# Fitting a nanobody to a sterol carrier protein

The surface covered by our nanobody was a mostly helical patch on a sterol carrier protein from an unclassified Caballeronia, where nonpolar side chains lay among charged ones. Every structure and binding effect here was predicted by a model, and none should be taken as an experimental result.

The target: MTQTPPDHAPIPARAWFQRFAGHLEQDDDFRAHGRWLTARIAYRCDQQTVVMQIDRGIVLDVVEGYSESDYLISGTREQWNVLFEAGWGLVRLYRTGTLTVRADPVRLMQNWKALFFITEAMRHFSGHA

The starting nanobody: QVQLQESGGGLVQPGGSLRLSCAASGSDFIFDVMGWYRQAPGKQRELVAAISLAGNSNYADSVKGRFTISRDNAKNTVYLQMNSLKPEDTAVYYCTAVLMLLDEDYWGQGTQVTVSS

In silico complex, binder last:
Amino acid sequence: MTQTPPDHAPIPARAWFQRFAGHLEQDDDFRAHGRWLTARIAYRCDQQTVVMQIDRGIVLDVVEGYSESDYLISGTREQWNVLFEAGWGLVRLYRTGTLTVRADPVRLMQNWKALFFITEAMRHFSGHA
Amino acid sequence: QVQLQESGGGLVQPGGSLRLSCAASGSDFIFDVMGWYRQAPGKQRELVAAISLAGNSNYADSVKGRFTISRDNAKNTVYLQMNSLKPEDTAVYYCTAVLMLLDEDYWGQGTQVTVSS
Repeated sequence: MTQTPPDHAPIPARAWFQRFAGHLEQDDDFRAHGRWLTARIAYRCDQQTVVMQIDRGIVLDVVEGYSESDYLISGTREQWNVLFEAGWGLVRLYRTGTLTVRADPVRLMQNWKALFFITEAMRHFSGHA
Repeated sequence: QVQLQESGGGLVQPGGSLRLSCAASGSDFIFDVMGWYRQAPGKQRELVAAISLAGNSNYADSVKGRFTISRDNAKNTVYLQMNSLKPEDTAVYYCTAVLMLLDEDYWGQGTQVTVSS
């Protein structure tokens, strides 16, 4: 059984991601760039993982623990804090190696904006809390 | 300012091999994705192979097991090793590179590969 982090921690708290899902579906930038996104996105912080299952821009499920996914975005707690505290976007985090993104390169080219705006929405939602 | 230069094309017999290279110049950034497309006369351009900065690759089904994509980030260069070539591989091969930060795709001028007996 994987450990559930505290509810106030953004990654990888399943409860946090469940609340975030409602925010994401209302985010204008994500709606513009991710409305047709159908994917399983794994978010890993240290050894703990949450998977968001998205169908045409709607979060269908949030699952704790690693499972087969189209995108794996991973890093340590300190590396994820660069997103939340320093305000770096996903592309910069990926290019500097601060977060690792494992994905089929064609899917990455097609959907990187959607992925980018999910992480932007995460940062904005986290500041709200 | 970004220029992609392909090399390594040519005429080869069926069953033969070629190695394509594509060097990028004019960019201060390592590309997020590099790849190869091909276009045969009268057909639409199709993906052959792509490779991400992290090293993940994708291949067209028609080339899996015969072609290998690789990249050298220090040289800003992508390679395509093409083995067991068939006449249906005859096409102009185009190098591509993507900078996601700038939302830009770059294309080379193309190199002809001709496979005929």

Numbering runs sequentially along each chain, with no antibody scheme. At the start, the binder's CDR1 loop paired D32 with target R95, CDR2 lay around target P105, and CDR3 reached target W112. Each trial made its swaps on the parent, the best design so far.

## Trial 1: S52Y/N56F

We begin with S52Y/N56F, which was predicted to bind worse. In the parent, CDR2's S52 rested on target P105, and N56 hydrogen-bonded to the backbone of target A103. Phenylalanine cannot make that bond, and two rings may have crowded the site, but the variant could not be placed reliably.

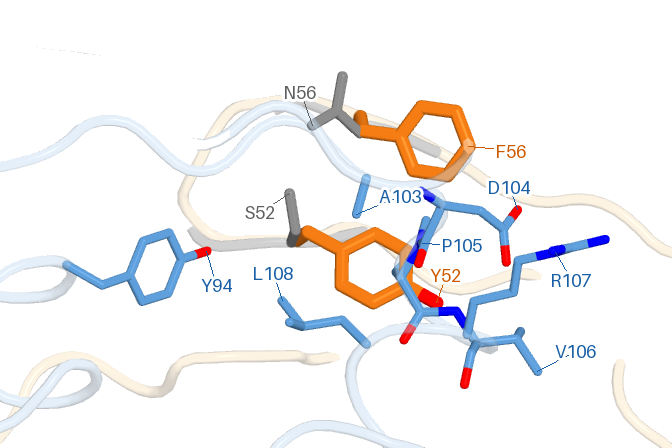
S52Y/N56F laid onto the parent's pose near target A103 and P105, with old side chains gray, new ones orange and target residues blue. Here and below, any dashes link polar atoms that lie close in one sampled model; the discussion ignores those that don't recur across predictions.

## Trial 2: A50T/V98L/L99S

A50T/V98L/L99S was expected to hurt badly. Binder A50 had sat against target P105, while in CDR3, V98 met target M109 and L99 grazed target R95. No dependable pose emerged, so we can only suspect that the larger side chains at 50 and 98 fitted poorly.

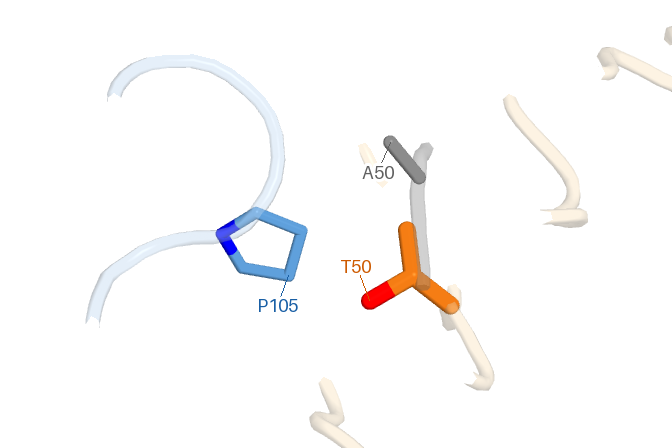
A50T beside target P105.

## Trial 3: M100F/D105Q

M100F/D105Q, both in CDR3, was predicted to bind far better, and became the parent. M100 had lain against target V91, Y94 and W112; the phenylalanine kept V91 and W112 and traded Y94 for L108. Binder D105 had lacked a steady partner, whereas glutamine leaned on target W112 and hydrogen-bonded to it. Framework L47 also picked up target V106.

A rigid ring plausibly suited this nonpolar patch, and a longer, neutral amide could reach the tryptophan. We cannot divide the credit between them.

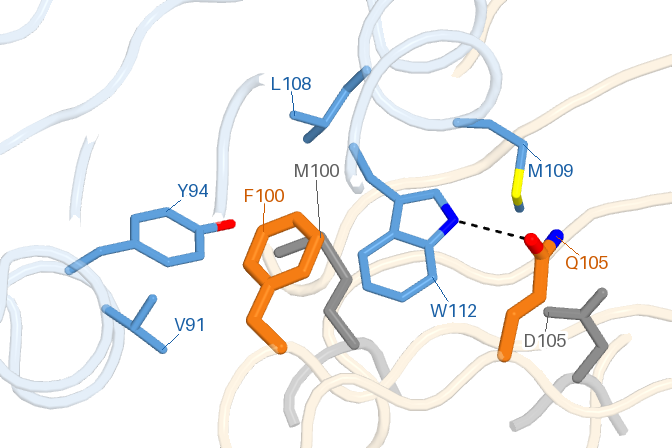
M100F/D105Q with target V91, Y94, L108 and W112.

## Trial 4: N58F/F100W

With N58F/F100W, the nanobody was far less likely to bind, by the model. CDR2's N58 had hydrogen-bonded to target D104 while touching P105 and V106, and binder F100 had nestled among target V91, L108 and W112. The new pose was uncertain. Losing the amide, overfilling the patch with tryptophan, or both could explain the drop.

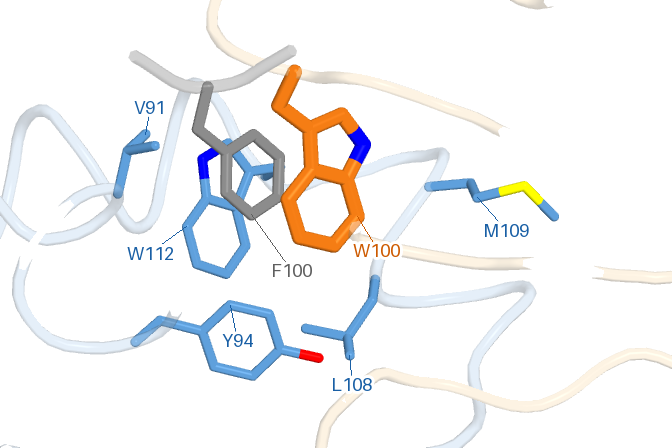
F100W among target V91, L108 and W112.

## Trial 5: V33L/A54R/Y59H

V33L/A54R/Y59H was expected to enhance affinity, and all three swaps were carried forward. In CDR1, leucine kept valine's contacts with target L108 and M109, perhaps filling the space more fully. In CDR2, A54 had made no lasting contact, but arginine reached the backbone of target Y94 and R95 with hydrogen bonds. Binder position 59 only brushed target V106, before and after.

Elsewhere, binder L47 gained target Q110, and binder A50 gained target M109. The new hydrogen bonds offered an appealing explanation, though no swap was isolated.

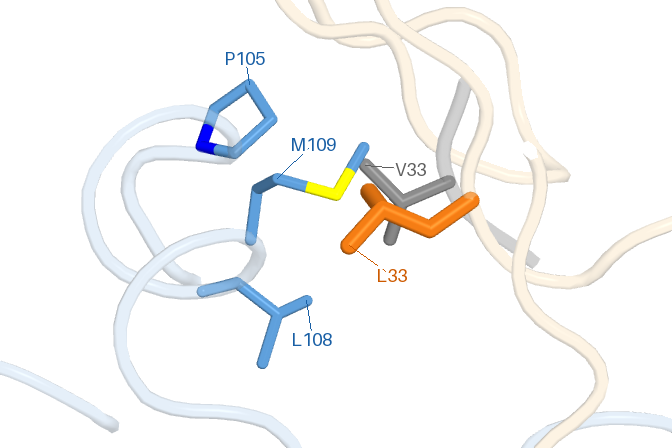
V33L near target P105, L108 and M109.

## Trial 6: L33Q/L53F

Next came L33Q/L53F, predicted to be strongly deleterious. The parent's L33 had pressed against target L108 and M109, and its L53 against target Y94 and R95. Glutamine may have put a polar group into a greasy spot, and phenylalanine may have been too bulky, but there was no trustworthy pose to check.

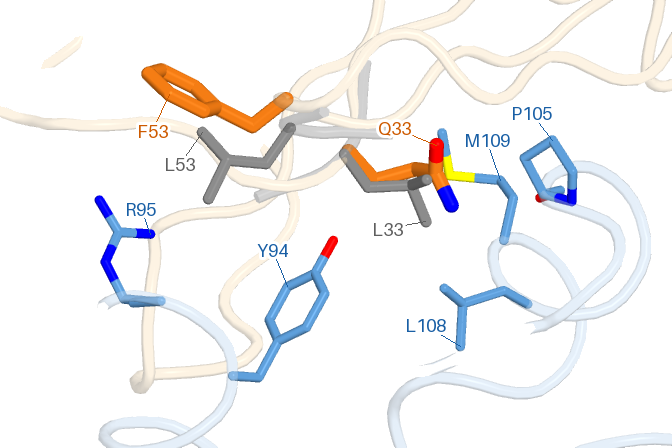
L33Q/L53F laid onto the parent's pose, with target Y94, R95, L108 and M109.

## Trial 7: D103G/E104R

The CDR3 pair D103G/E104R was expected to help, and gave us a new parent. Binder D103 had contacted target K113 and F116, with a salt bridge to the lysine; glycine merely skimmed those residues and W112. Binder position 104 hardly met target W112 as either glutamate or arginine.

So the contacts did not explain the gain. A more flexible loop or less negative charge might have mattered.

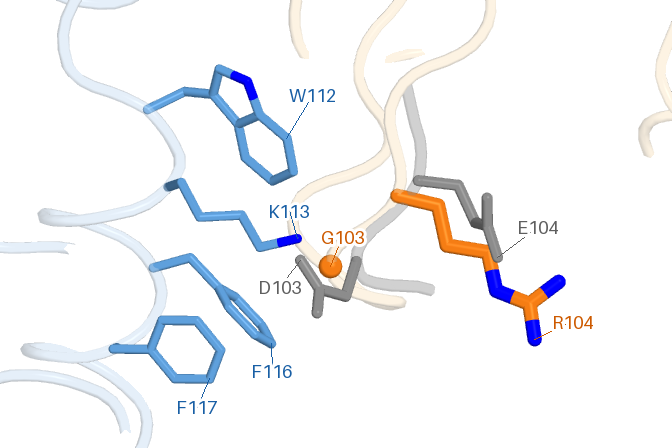
D103G/E104R near target W112, K113 and F116.

## Trial 8: D32Y/L33S/N58S

D32Y/L33S/N58S was expected to reduce affinity. Tyrosine gave up D32's salt bridge to target R95 and found no stable partner. Serine at 33 kept only a trace of leucine's packing against target L108 and M109, and lost P105. S58 still hydrogen-bonded to target D104 and added the backbone of target V106, but lost asparagine's packing.

The binder shifted, bringing its S27, D28 and F31 to target Y94, L90 and L93, respectively, while its I30 and R54 lost their hydrogen bonds. The swaps may have loosened the anchoring of CDR1.

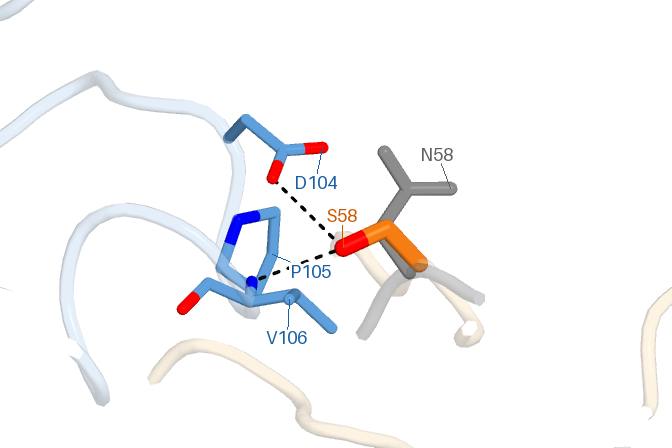
N58S with target D104, P105 and V106.

## Trial 9: F29Y/L33Q/L53F

F29Y/L33Q/L53F was predicted to bind far worse. Binder F29 had scarcely touched target R95, whereas L33 had covered target P105, L108 and M109, and L53 had met target Y94 and R95. The model settled on no convincing pose. Since trial 6 shared L33Q/L53F, that pair was the likelier cause.

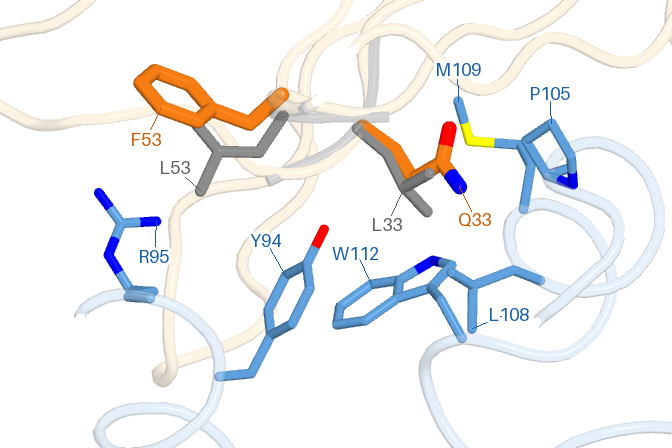
L33Q/L53F overlaid on the parent's pose, near target Y94, R95, P105 and M109.

## Trial 10: S52I/H59Y

S52I/H59Y was predicted to be about neutral, so the parent stayed. Isoleucine packed against target P105, which serine by now only grazed, so position 52 apparently had room for moderate bulk. Restoring tyrosine at 59 left the faint contact with target V106 unchanged, hinting that Y59H had added little in trial 5.

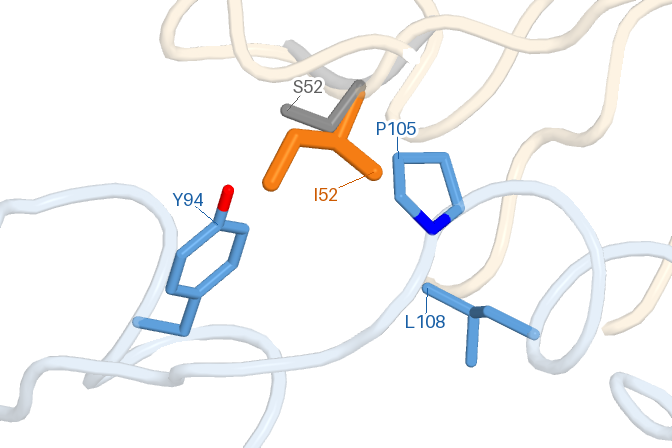
S52I beside target Y94, P105 and L108.

## Trial 11: D32Q/L102V/R104K

D32Q/L102V/R104K left the design less likely to bind, by the model. Neutral glutamine lost D32's salt bridge to target R95 and only brushed target T98. In CDR3, L102 had skimmed target F116, while valine rested on target Y94; lysine at 104 stayed as marginal to target W112 as arginine.

Despite some new packing elsewhere, binder I30 and R54 again lost their hydrogen bonds. As in trial 8, this suggested that the aspartate helped hold its neighbours in place.

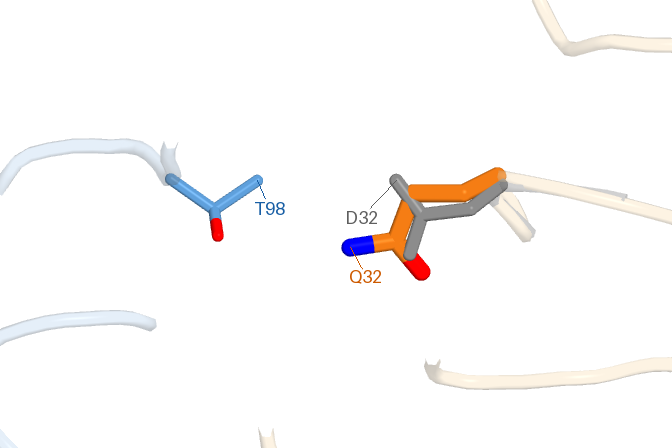
D32Q near target T98, with the parent laid onto the new pose.

## Trial 12: R54D/T96F

R54D/T96F was predicted to be deleterious. Aspartate, short and unable to donate hydrogen bonds, lost arginine's hold on the backbone of target Y94 and R95. At the base of CDR3, phenylalanine met target M109, as threonine had.

The pose moved: binder D32 exchanged its salt bridge for a hydrogen bond to target Y94, and binder I30 let go of target R95. Either the missing donor or the added bulk could have driven that.

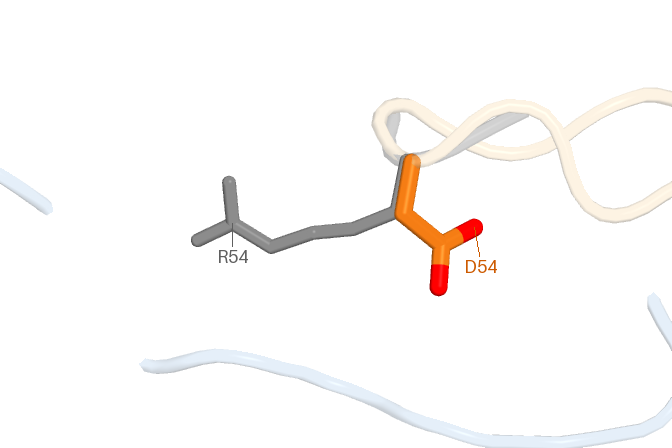
R54D with the parent laid onto the new pose and no target residue near enough to draw.

## Trial 13: F29L/I30L/V98I

F29L/I30L/V98I was expected neither to help nor to hurt appreciably, and was not kept. Binder position 29 still grazed target R95, and position 30 retained its hydrogen bond to that residue, understandably, since it used the binder's backbone. Isoleucine at 98 added target M109 to valine's contact with W112, and binder L101 gained target V91, R92 and R95. That extra packing brought no clear predicted benefit.

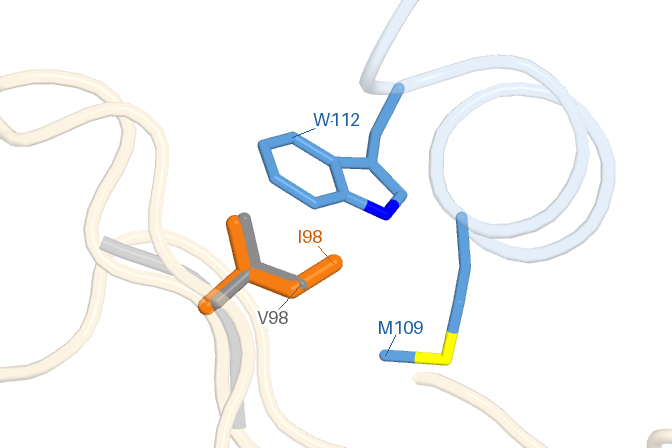
V98I with target M109 and W112.

## Trial 14: F29H/I51T/R54Y

With F29H/I51T/R54Y, the design was predicted to bind about as well as the parent, which remained in place. Binder positions 29 and 51 stayed at the fringes of target R95 and P105, respectively. Tyrosine at 54 preserved the hydrogen bonds to the backbone of target Y94 and R95, and also leaned on Y94. Set beside alanine and aspartate, this suggested that reach and hydrogen bonding mattered more than positive charge.

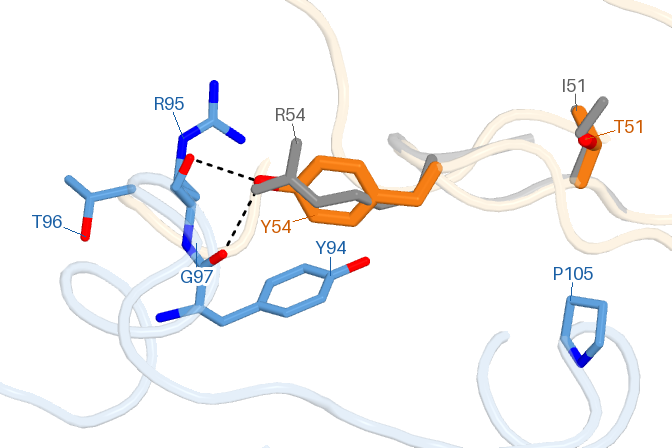
R54Y/I51T near target Y94, R95 and P105.

## Trial 15: L33Y/T96Y/L99Y

L33Y/T96Y/L99Y was expected to reduce affinity sharply. Tyrosine at 33 kept target P105 and L108, exchanged M109 for Y94, and hydrogen-bonded to the backbone of target V101. Binder position 96 left target M109 for P105 and V106, while position 99 still hardly reached target R95.

The binder shifted, its framework Y37 moving from target M109 to D104 and its I30 losing the bond to target R95. The rings at 33 and 96 may have been too large for the original fit.

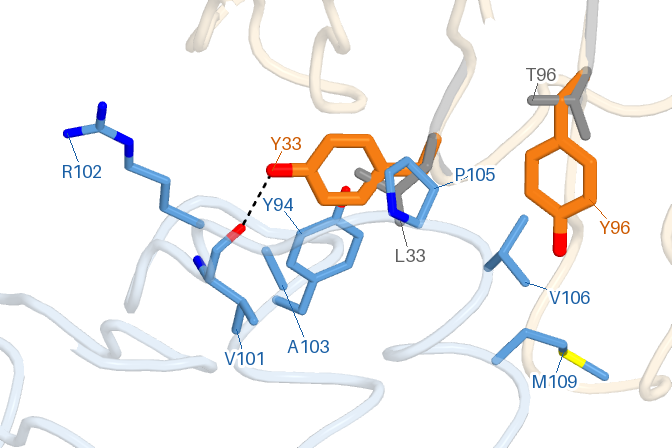
L33Y/T96Y with the parent laid onto the new pose, near target Y94, V101, P105, V106 and M109.

## The design carrying V33L/A54R/Y59H/M100F/D103G/E104R/D105Q

The best design overall came from trial 7 and included the swaps of trials 3 and 5. It was predicted to bind far better than the start, with a confidently modelled interface.

Its sequence: QVQLQESGGGLVQPGGSLRLSCAASGSDFIFDLMGWYRQAPGKQRELVAAISLRGNSNHADSVKGRFTISRDNAKNTVYLQMNSLKPEDTAVYYCTAVLFLLGRQYWGQGTQVTVSS

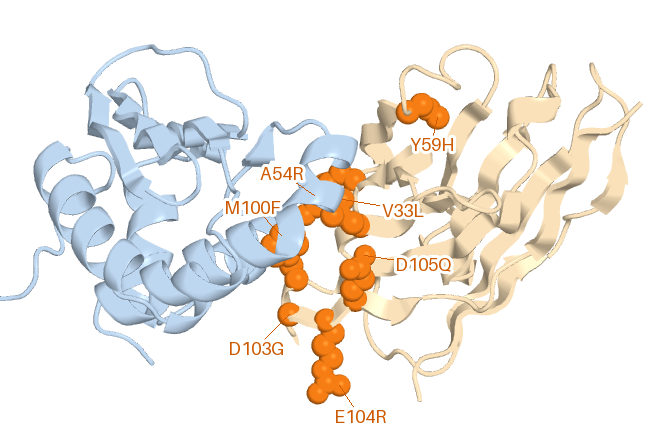
The whole final complex, with the target pale blue, the binder pale orange and side chains that differ from the start as orange spheres.

So what did this target want from a binder? The predictions favored a snug nonpolar centre: binder F100 against target V91, L108, W112 and F116, and binder L33, Y37, L47 and A50 around target M109. Beside it, they favored a neutral amide at binder 105 to meet target W112.

Around that centre, they favored an aspartate at binder 32 for target R95, a long hydrogen-bonding side chain at binder 54, and asparagines at binder 56 and 58 for target A103 and D104. Binder positions 29 and 59 appeared permissive, and the salt bridge to target K113 dispensable.

The predictions went against designs that removed the charge at binder 32, made 33 polar or 54 acidic, enlarged 100 to tryptophan, or put aromatic rings at 53, 56, 58 or 96. Because the swaps always came in groups, each of these preferences remained an inference.